Minibinder mutations against RelE

A strand tyrosine, set between a cluster of basic side chains and a hydrophobic helix face, was the landmark of this site on RelE, an addiction module toxin from Nitrospiraceae. A structure prediction model supplied every structure and binding outcome described here, and none was measured.

Target sequence: MGYHHSMKERYFTVIETEYYLGKARKILSEQQRDEVVTIVAQKPESGEMMQGTGGVYKFRYASQEGKGKRGGARIIHLPLVSRGKVYLLDMFEKNDKVNVTKAERNEMAQIVRVMKGRGT

Starting binder: SEEAYRAALEDVEEDYRAALEVAERLLDAKMAEAKDEEEKRKVVEAILNVFSRLLGGFLPGSRIRIYRIQ

A model of the two together, with the target as the first chain:
Amino acid sequence: MGYHHSMKERYFTVIETEYYLGKARKILSEQQRDEVVTIVAQKPESGEMMQGTGGVYKFRYASQEGKGKRGGARIIHLPLVSRGKVYLLDMFEKNDKVNVTKAERNEMAQIVRVMKGRGT
Amino acid sequence: SEEAYRAALEDVEEDYRAALEVAERLLDAKMAEAKDEEEKRKVVEAILNVFSRLLGGFLPGSRIRIYRIQ
């Protein structure tokens, strides 16, 4: 680093996974989906870390426009801040349980660890 | 820009391959420890559930959004 190449523009990548989109299209409007993307792009570590996952977070999204289902949603995401990206992984309606077992969290952590180690 | 999008897509594809490799190692290890067919089935289900959430299992169905931070 230290070369004169242009570093004026920096990008942050948000990936809406197929699994996430399958749920998000049923629960959120396109505008609400865009808002969620903006939230995690601006504050990748939004919400609380889910224990045992190695860095997966959850936060509550409340609709400002009243579109979509009532009561908002809980968003599950993986921020990879040092790599400039966030994966949107899953979504649950406000009244649904977040159903990720301890075994699933442990397996998730092993995969997440490798994903975090890429590019560093 | 188109270059930024292509780079992001390639990086996502590499994440997919890395995650798949880990999932295969986990499957092999846990299948070797499984004592009967029910345990084997549960191992496969758990790993598939985790993998589906992390990368959706299919990159063409994902959507990549690139945001300019400044």

The 70-residue binder laid its first helix across that tyrosine, target Tyr87, and its second helix near target Glu104 and Met108. Its strand paired with the RelE strand around Phe12, Val14 and Glu16. Each mutant was made from, and compared with, the best design so far, called the baseline. All mutations were in the binder.

A19R changed a first-helix alanine that only grazed target Ile111. Predicted binding was reduced. The arginine hydrogen-bonded to target Tyr87 and lay against Ile111 and Met115, but binder Asp15, Val22 and Leu26 each lost contact with part of the target helix. A long, charged side chain probably crowded this hydrophobic spot.

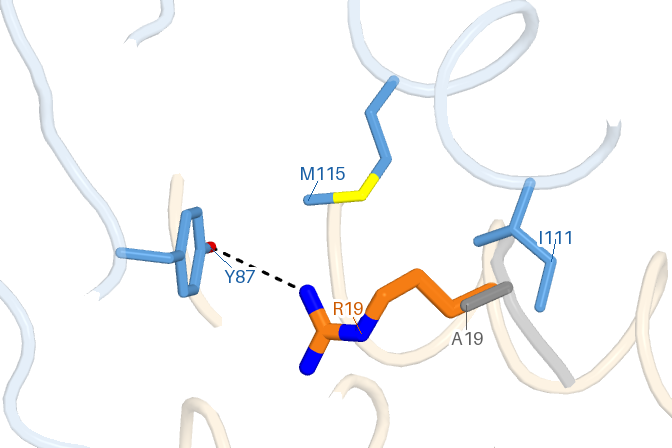
A19R with target Tyr87, Ile111 and Met115, showing the old side chain in gray, the new one in orange and target residues in blue. Dashes in these pictures mark polar contacts in a single prediction; the description keeps to bonds found in a majority of the models.

V22M replaced a first-helix valine resting on target Gln110, Ile111 and Val114. Computed binding was unchanged, and the baseline was kept. Methionine held Ile111 and Val114 but let go of Gln110, suggesting that another hydrophobic side chain could do much the same job.

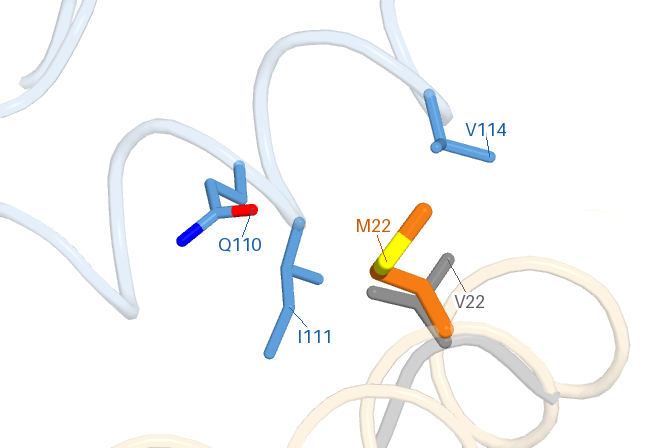
V22M with target Gln110, Ile111 and Val114.

Y67F removed the hydroxyl from a strand tyrosine that touched target Ala41 and paired through its backbone with Phe12. Predicted binding improved, and this mutant became the baseline. Phenylalanine kept those contacts and added target Val14 and Val37. The ring probably settled better into this nonpolar patch without a polar group to accommodate.

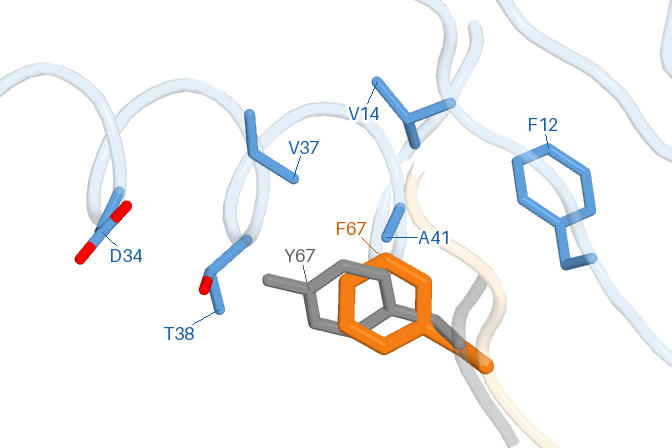
Y67F with target Phe12, Val14, Val37 and Ala41.

S1R+R63S changed the N-terminal serine, which brushed target Tyr11, and a strand arginine that was backbone-paired and salt-bridged to target Glu16, close to the like charge of Arg33. The mutant was a poorer predicted binder. Binder Arg1 still made little contact, while Ser63 kept the pairing and hydrogen-bonded to Glu16. Losing the salt bridge may have mattered, but the two mutations were not separated.

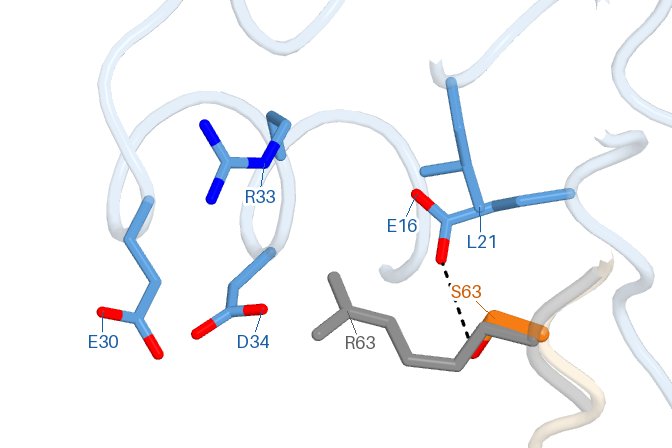
R63S with target Glu16 and Arg33.

D11E+V50N+L55M involved both helices. Binder Asp11 had formed salt bridges with target Arg83, Lys85 and Arg118, Val50 had rested on Glu104, Glu107 and Met108, and Leu55 on Tyr87. Computed binding went down. The glutamate lost Arg118, the asparagine gave up Met108 while hydrogen-bonding to Glu107 and the Glu104 backbone, and the methionine lay against Met115 instead of Tyr87. Weaker charge pairing and lost nonpolar contact were both plausible causes.

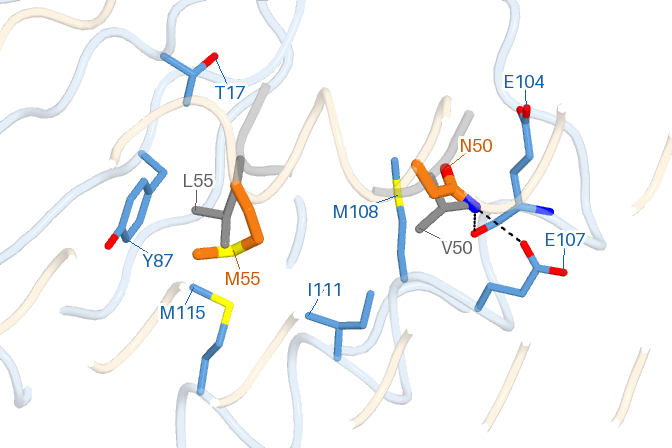
V50N and L55M with target Tyr87, Glu104, Glu107, Met108 and Met115.

I66M+R68K altered the binder strand, where Ile66 touched target Tyr11 and Thr13, and Arg68 had a salt bridge to Glu9 and a hydrogen bond to Tyr11. Predicted binding stayed level, and neither mutation was kept. Methionine lost Thr13 and lysine lost the hydrogen bond, but both still touched Tyr11 and the salt bridge survived, which may have been enough.

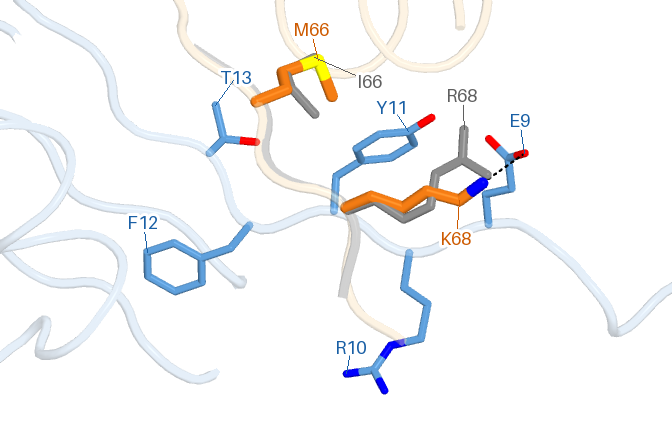
I66M and R68K with target Glu9, Tyr11 and Thr13.

R53I+R68K combined the same lysine substitution, beside target Glu9 and Tyr11, with a change in the second helix. There Arg53 had touched target Tyr19, formed salt bridges with Asp90 and Glu104, and hydrogen-bonded to the Asn99 backbone. The mutant was expected to be a stronger binder and became the baseline. Isoleucine traded that network for contact with target Met108, while binder Leu54 gained Val112, Ala46 reached Glu104 and Lys30 paired with Glu107. Lys68 behaved as before, so a closer hydrophobic fit around position 53 was the likelier explanation, although R53I was not tried alone.

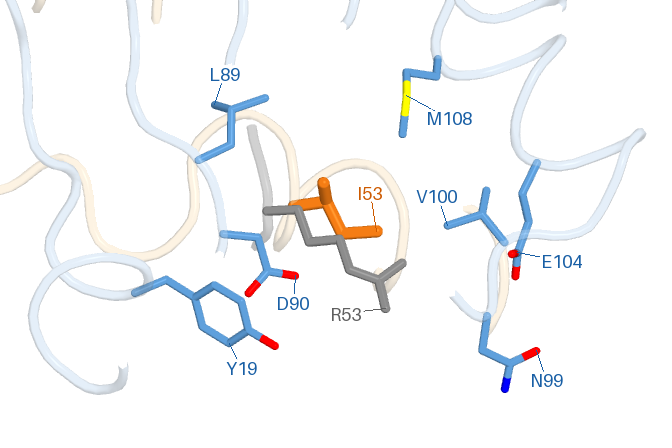
R53I with target Tyr19, Asp90, Glu104 and Met108.

A46N+R65F+I66L changed a second-helix alanine touching target Glu104, a strand arginine that was salt-bridged to Glu16 and Asp34 and lay on Val37, and an isoleucine touching Tyr11. Computed binding held steady, so the baseline stood. Asparagine stayed against Glu104, leucine touched Tyr11 and Thr13, and phenylalanine covered Glu16 and Val37 while keeping the backbone pairing with Val14. The lost salt bridges were apparently dispensable or compensated.

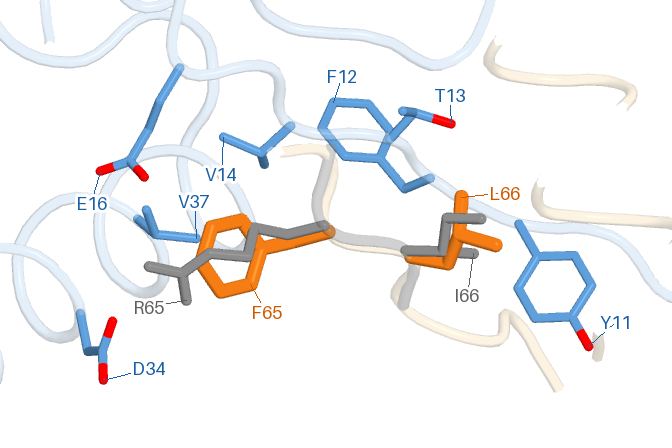
R65F and I66L with target Tyr11, Thr13, Glu16, Asp34 and Val37.

A8L+A18Y enlarged two first-helix alanines, the former just within reach of target Thr13 and the latter of Val114 and Arg118. The mutant was expected to be a weaker binder. Leucine gained nothing, tyrosine lay against Val114 and Arg118, and binder Ile64 slipped off target Ile15. These contacts did not clearly explain the result.

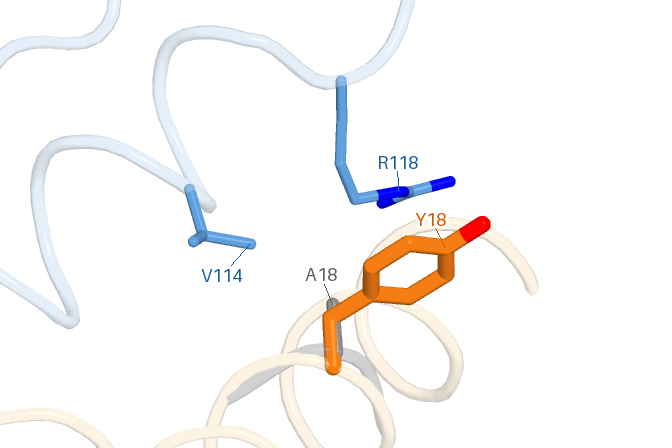
A18Y with target Val114 and Arg118.

R63K+R65E replaced two strand arginines. In this baseline Arg63 made only its backbone pairing with target Glu16, while Arg65 paired with Val14, touched Val37 and had salt bridges to Glu16 and Asp34. Predicted binding was unchanged, and the mutations were dropped. Both backbone pairings and the Val37 contact persisted, though the new glutamate sat near the like charge of Glu16. This stretch seemed to depend more on its backbone than on the charge at binder position 65.

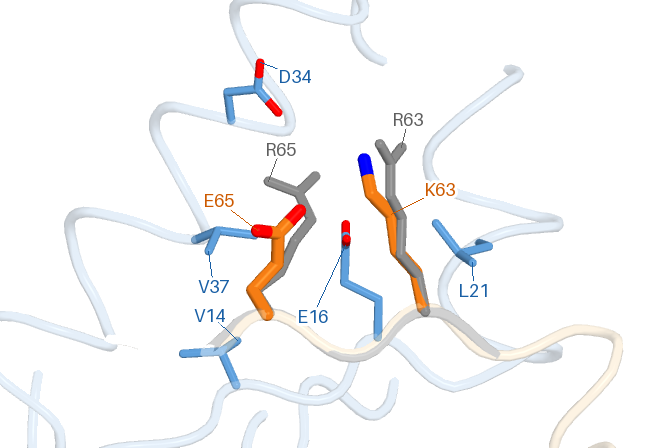
R63K and R65E with target Val14, Glu16, Asp34 and Val37.

A4L+V22L lengthened two first-helix residues, Ala4 against target Tyr11 and Val22 against Ile111 and Val114. Computed binding was about the same, leaving the baseline in place. The leucines kept those partners and Leu22 added target Gln110, while binder Leu26 lost Glu107 and Ala46 lost Glu104. As with methionine, extra size at position 22 brought no evident benefit.

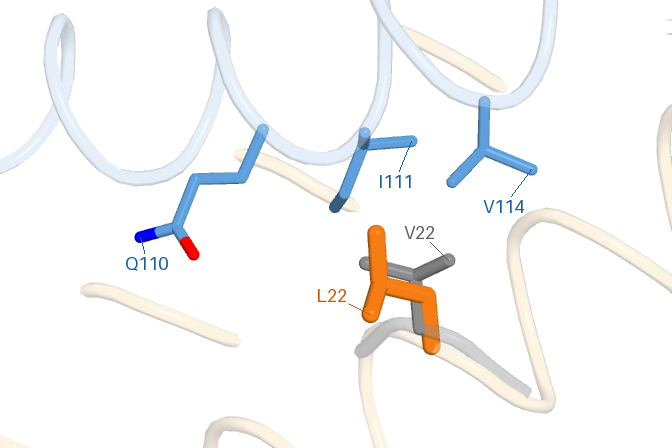
V22L with target Gln110, Ile111 and Val114.

D11N+G57A+R65S changed the aspartate paired with target Arg83, Lys85 and Arg118, a loop glycine skirting Glu18, and the arginine contacting Glu16, Asp34 and Val37. Computed binding fell. Asparagine made only hydrogen bonds to Arg83 and Lys85, alanine touched Glu18, and serine kept just its backbone pairing with Val14. Neutralizing binder Asp11 was a plausible cause, but so was losing target Val37, which the tolerated substitutions at position 65 had both retained.

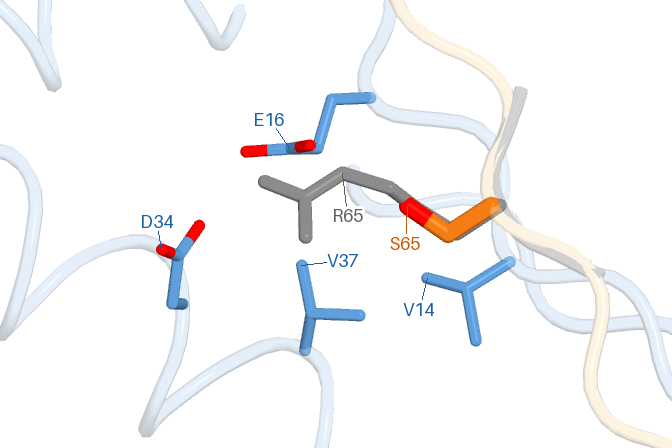
R65S with target Val14, Glu16, Asp34 and Val37.

I53K put a positive charge where the second-helix isoleucine touched target Met108. This mutant was a poorer predicted binder. Lysine reached target Tyr19 and formed a salt bridge with Asp90, much as arginine had, but left Met108, and binder Leu54 lost Met108 and Val112. This single mutation supported the inference that hydrophobic contact was worth more here than a salt bridge.

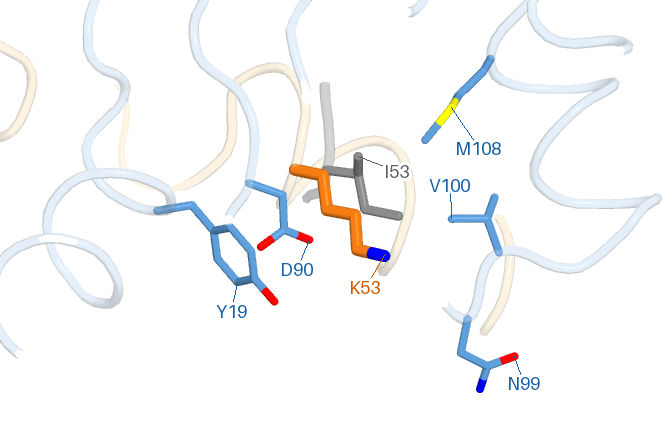
I53K with target Tyr19, Asp90 and Met108.

N49K+V50N+G57H replaced a second-helix asparagine hydrogen-bonded to target Glu104, the valine resting on Glu104, Glu107 and Met108, and the glycine near Glu18. Predicted binding was reduced. Lysine formed a salt bridge with Glu104 and histidine touched Glu18, but the new Asn50 held only a hydrogen bond to Glu107. Both mutants containing V50N had lost its Met108 contact and fared worse, hinting that the position needed a nonpolar residue, though other mutations accompanied it each time.

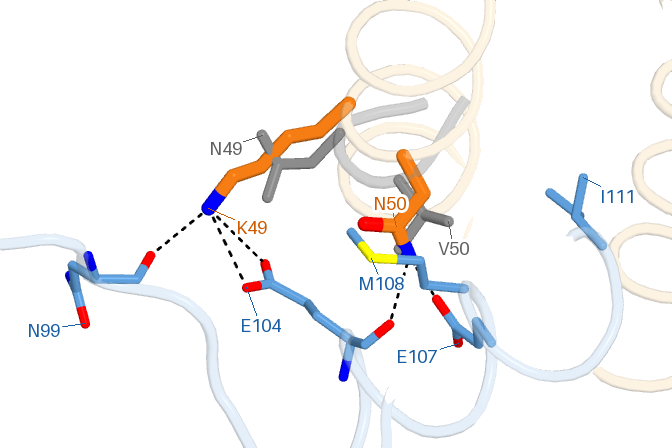
N49K and V50N with target Glu104, Glu107 and Met108.

E14D+D15N altered the acidic face of the first helix. Binder Glu14 had paired with target Arg118, while Asp15 had salt bridges to Arg83, Lys85 and Arg118, hydrogen-bonded to Tyr87 and touched Met115. Computed binding went down. The shorter Asp14 found no stable partner, and Asn15 made only glancing contacts. The basic cluster probably required both negative charge and enough reach.

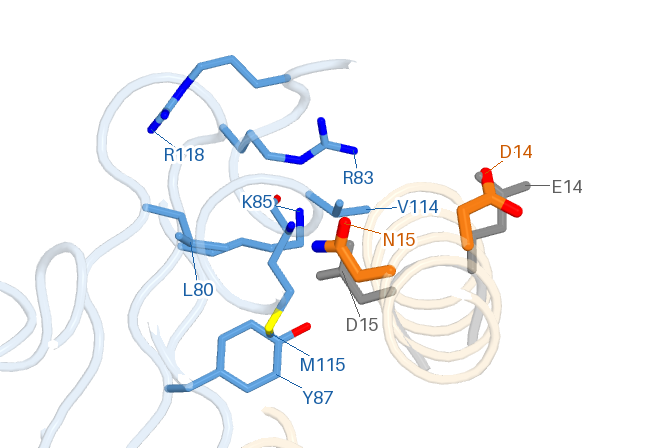
E14D and D15N with target Arg83, Lys85, Tyr87, Met115 and Arg118.

A4L+A23L+S62I changed first-helix alanines lying against target Tyr11 and at the edge of Ile111, along with a loop serine that touched Thr17 and hydrogen-bonded to the Glu18 backbone. The mutant was a better predicted binder and became the baseline. Leu4 stayed on target Tyr11, Leu23 made firmer contact with Ile111, and Ile62 took up Ile15 as binder Ile64 left it. Added hydrophobic contact was the likely reason. A4L had appeared earlier without benefit, pointing tentatively to the other two mutations.

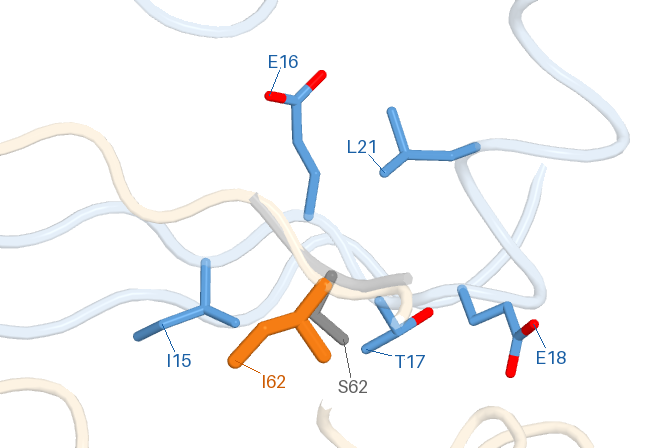
S62I with target Ile15, Thr17 and Glu18.

L26I+L54M+F58S replaced a first-helix leucine on target Glu107 and Gln110, a second-helix leucine on Met108 and Ile111, and a loop phenylalanine whose backbone hydrogen-bonded to Glu18. Predicted binding improved, and all three mutations were carried forward. Isoleucine kept the same partners, methionine extended to target Leu89, and serine added a side-chain hydrogen bond to Glu18. Fuller hydrophobic packing and a polar partner for the glutamate may each have helped, but their effects were not isolated.

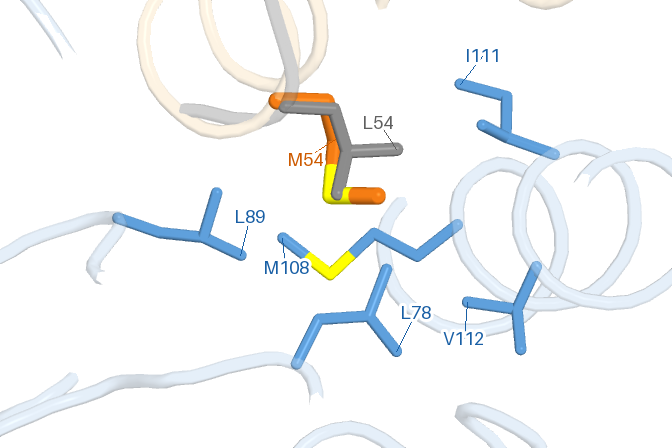
L54M with target Leu89, Met108 and Ile111.

That mutant was the best design overall. It carried A4L+A23L+L26I+R53I+L54M+F58S+S62I+Y67F+R68K, had a confidently modelled interface, and was expected to be a far stronger binder than the starting design.

Final binder: SEELYRAALEDVEEDYRAALEVLERILDAKMAEAKDEEEKRKVVEAILNVFSIMLGGSLPGIRIRIFKIQ

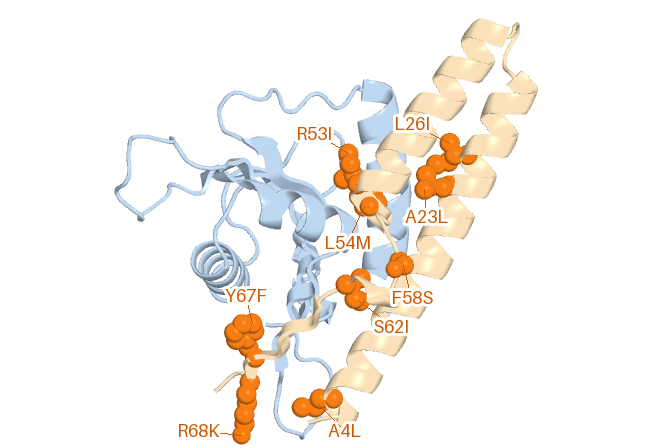
The final complex, with the target in pale blue, the binder in pale orange and side chains that differ from the start as orange spheres.

Against RelE, the predictions favored acidic residues at binder positions 11, 14 and 15, facing target Arg83, Lys85 and Arg118, with Asp15 also bonding to Tyr87. They favored hydrophobic side chains at binder positions 22, 23, 50, 53 and 54, covering the surface formed by target Leu89, Met108, Ile111 and Val114. Along the binder strand they favored intact backbone pairing and phenylalanine at position 67, against target Val14, Val37 and Ala41, while positions 65, 66 and 68 accepted some variation. Isoleucine at binder position 62 and serine at 58 suited target Ile15 and Glu18, although both arrived alongside other mutations.

The clearest things to avoid, by these predictions, were arginine at binder position 19 and lysine at 53, where new polar bonds did not make up for disturbed packing. On the weaker evidence of combined mutants, the predictions also disfavored neutralizing or resizing the acidic residues, placing asparagine at position 50, replacing Gly57, cutting Arg63 or Arg65 down to serine, and enlarging Ala8 and Ala18 together.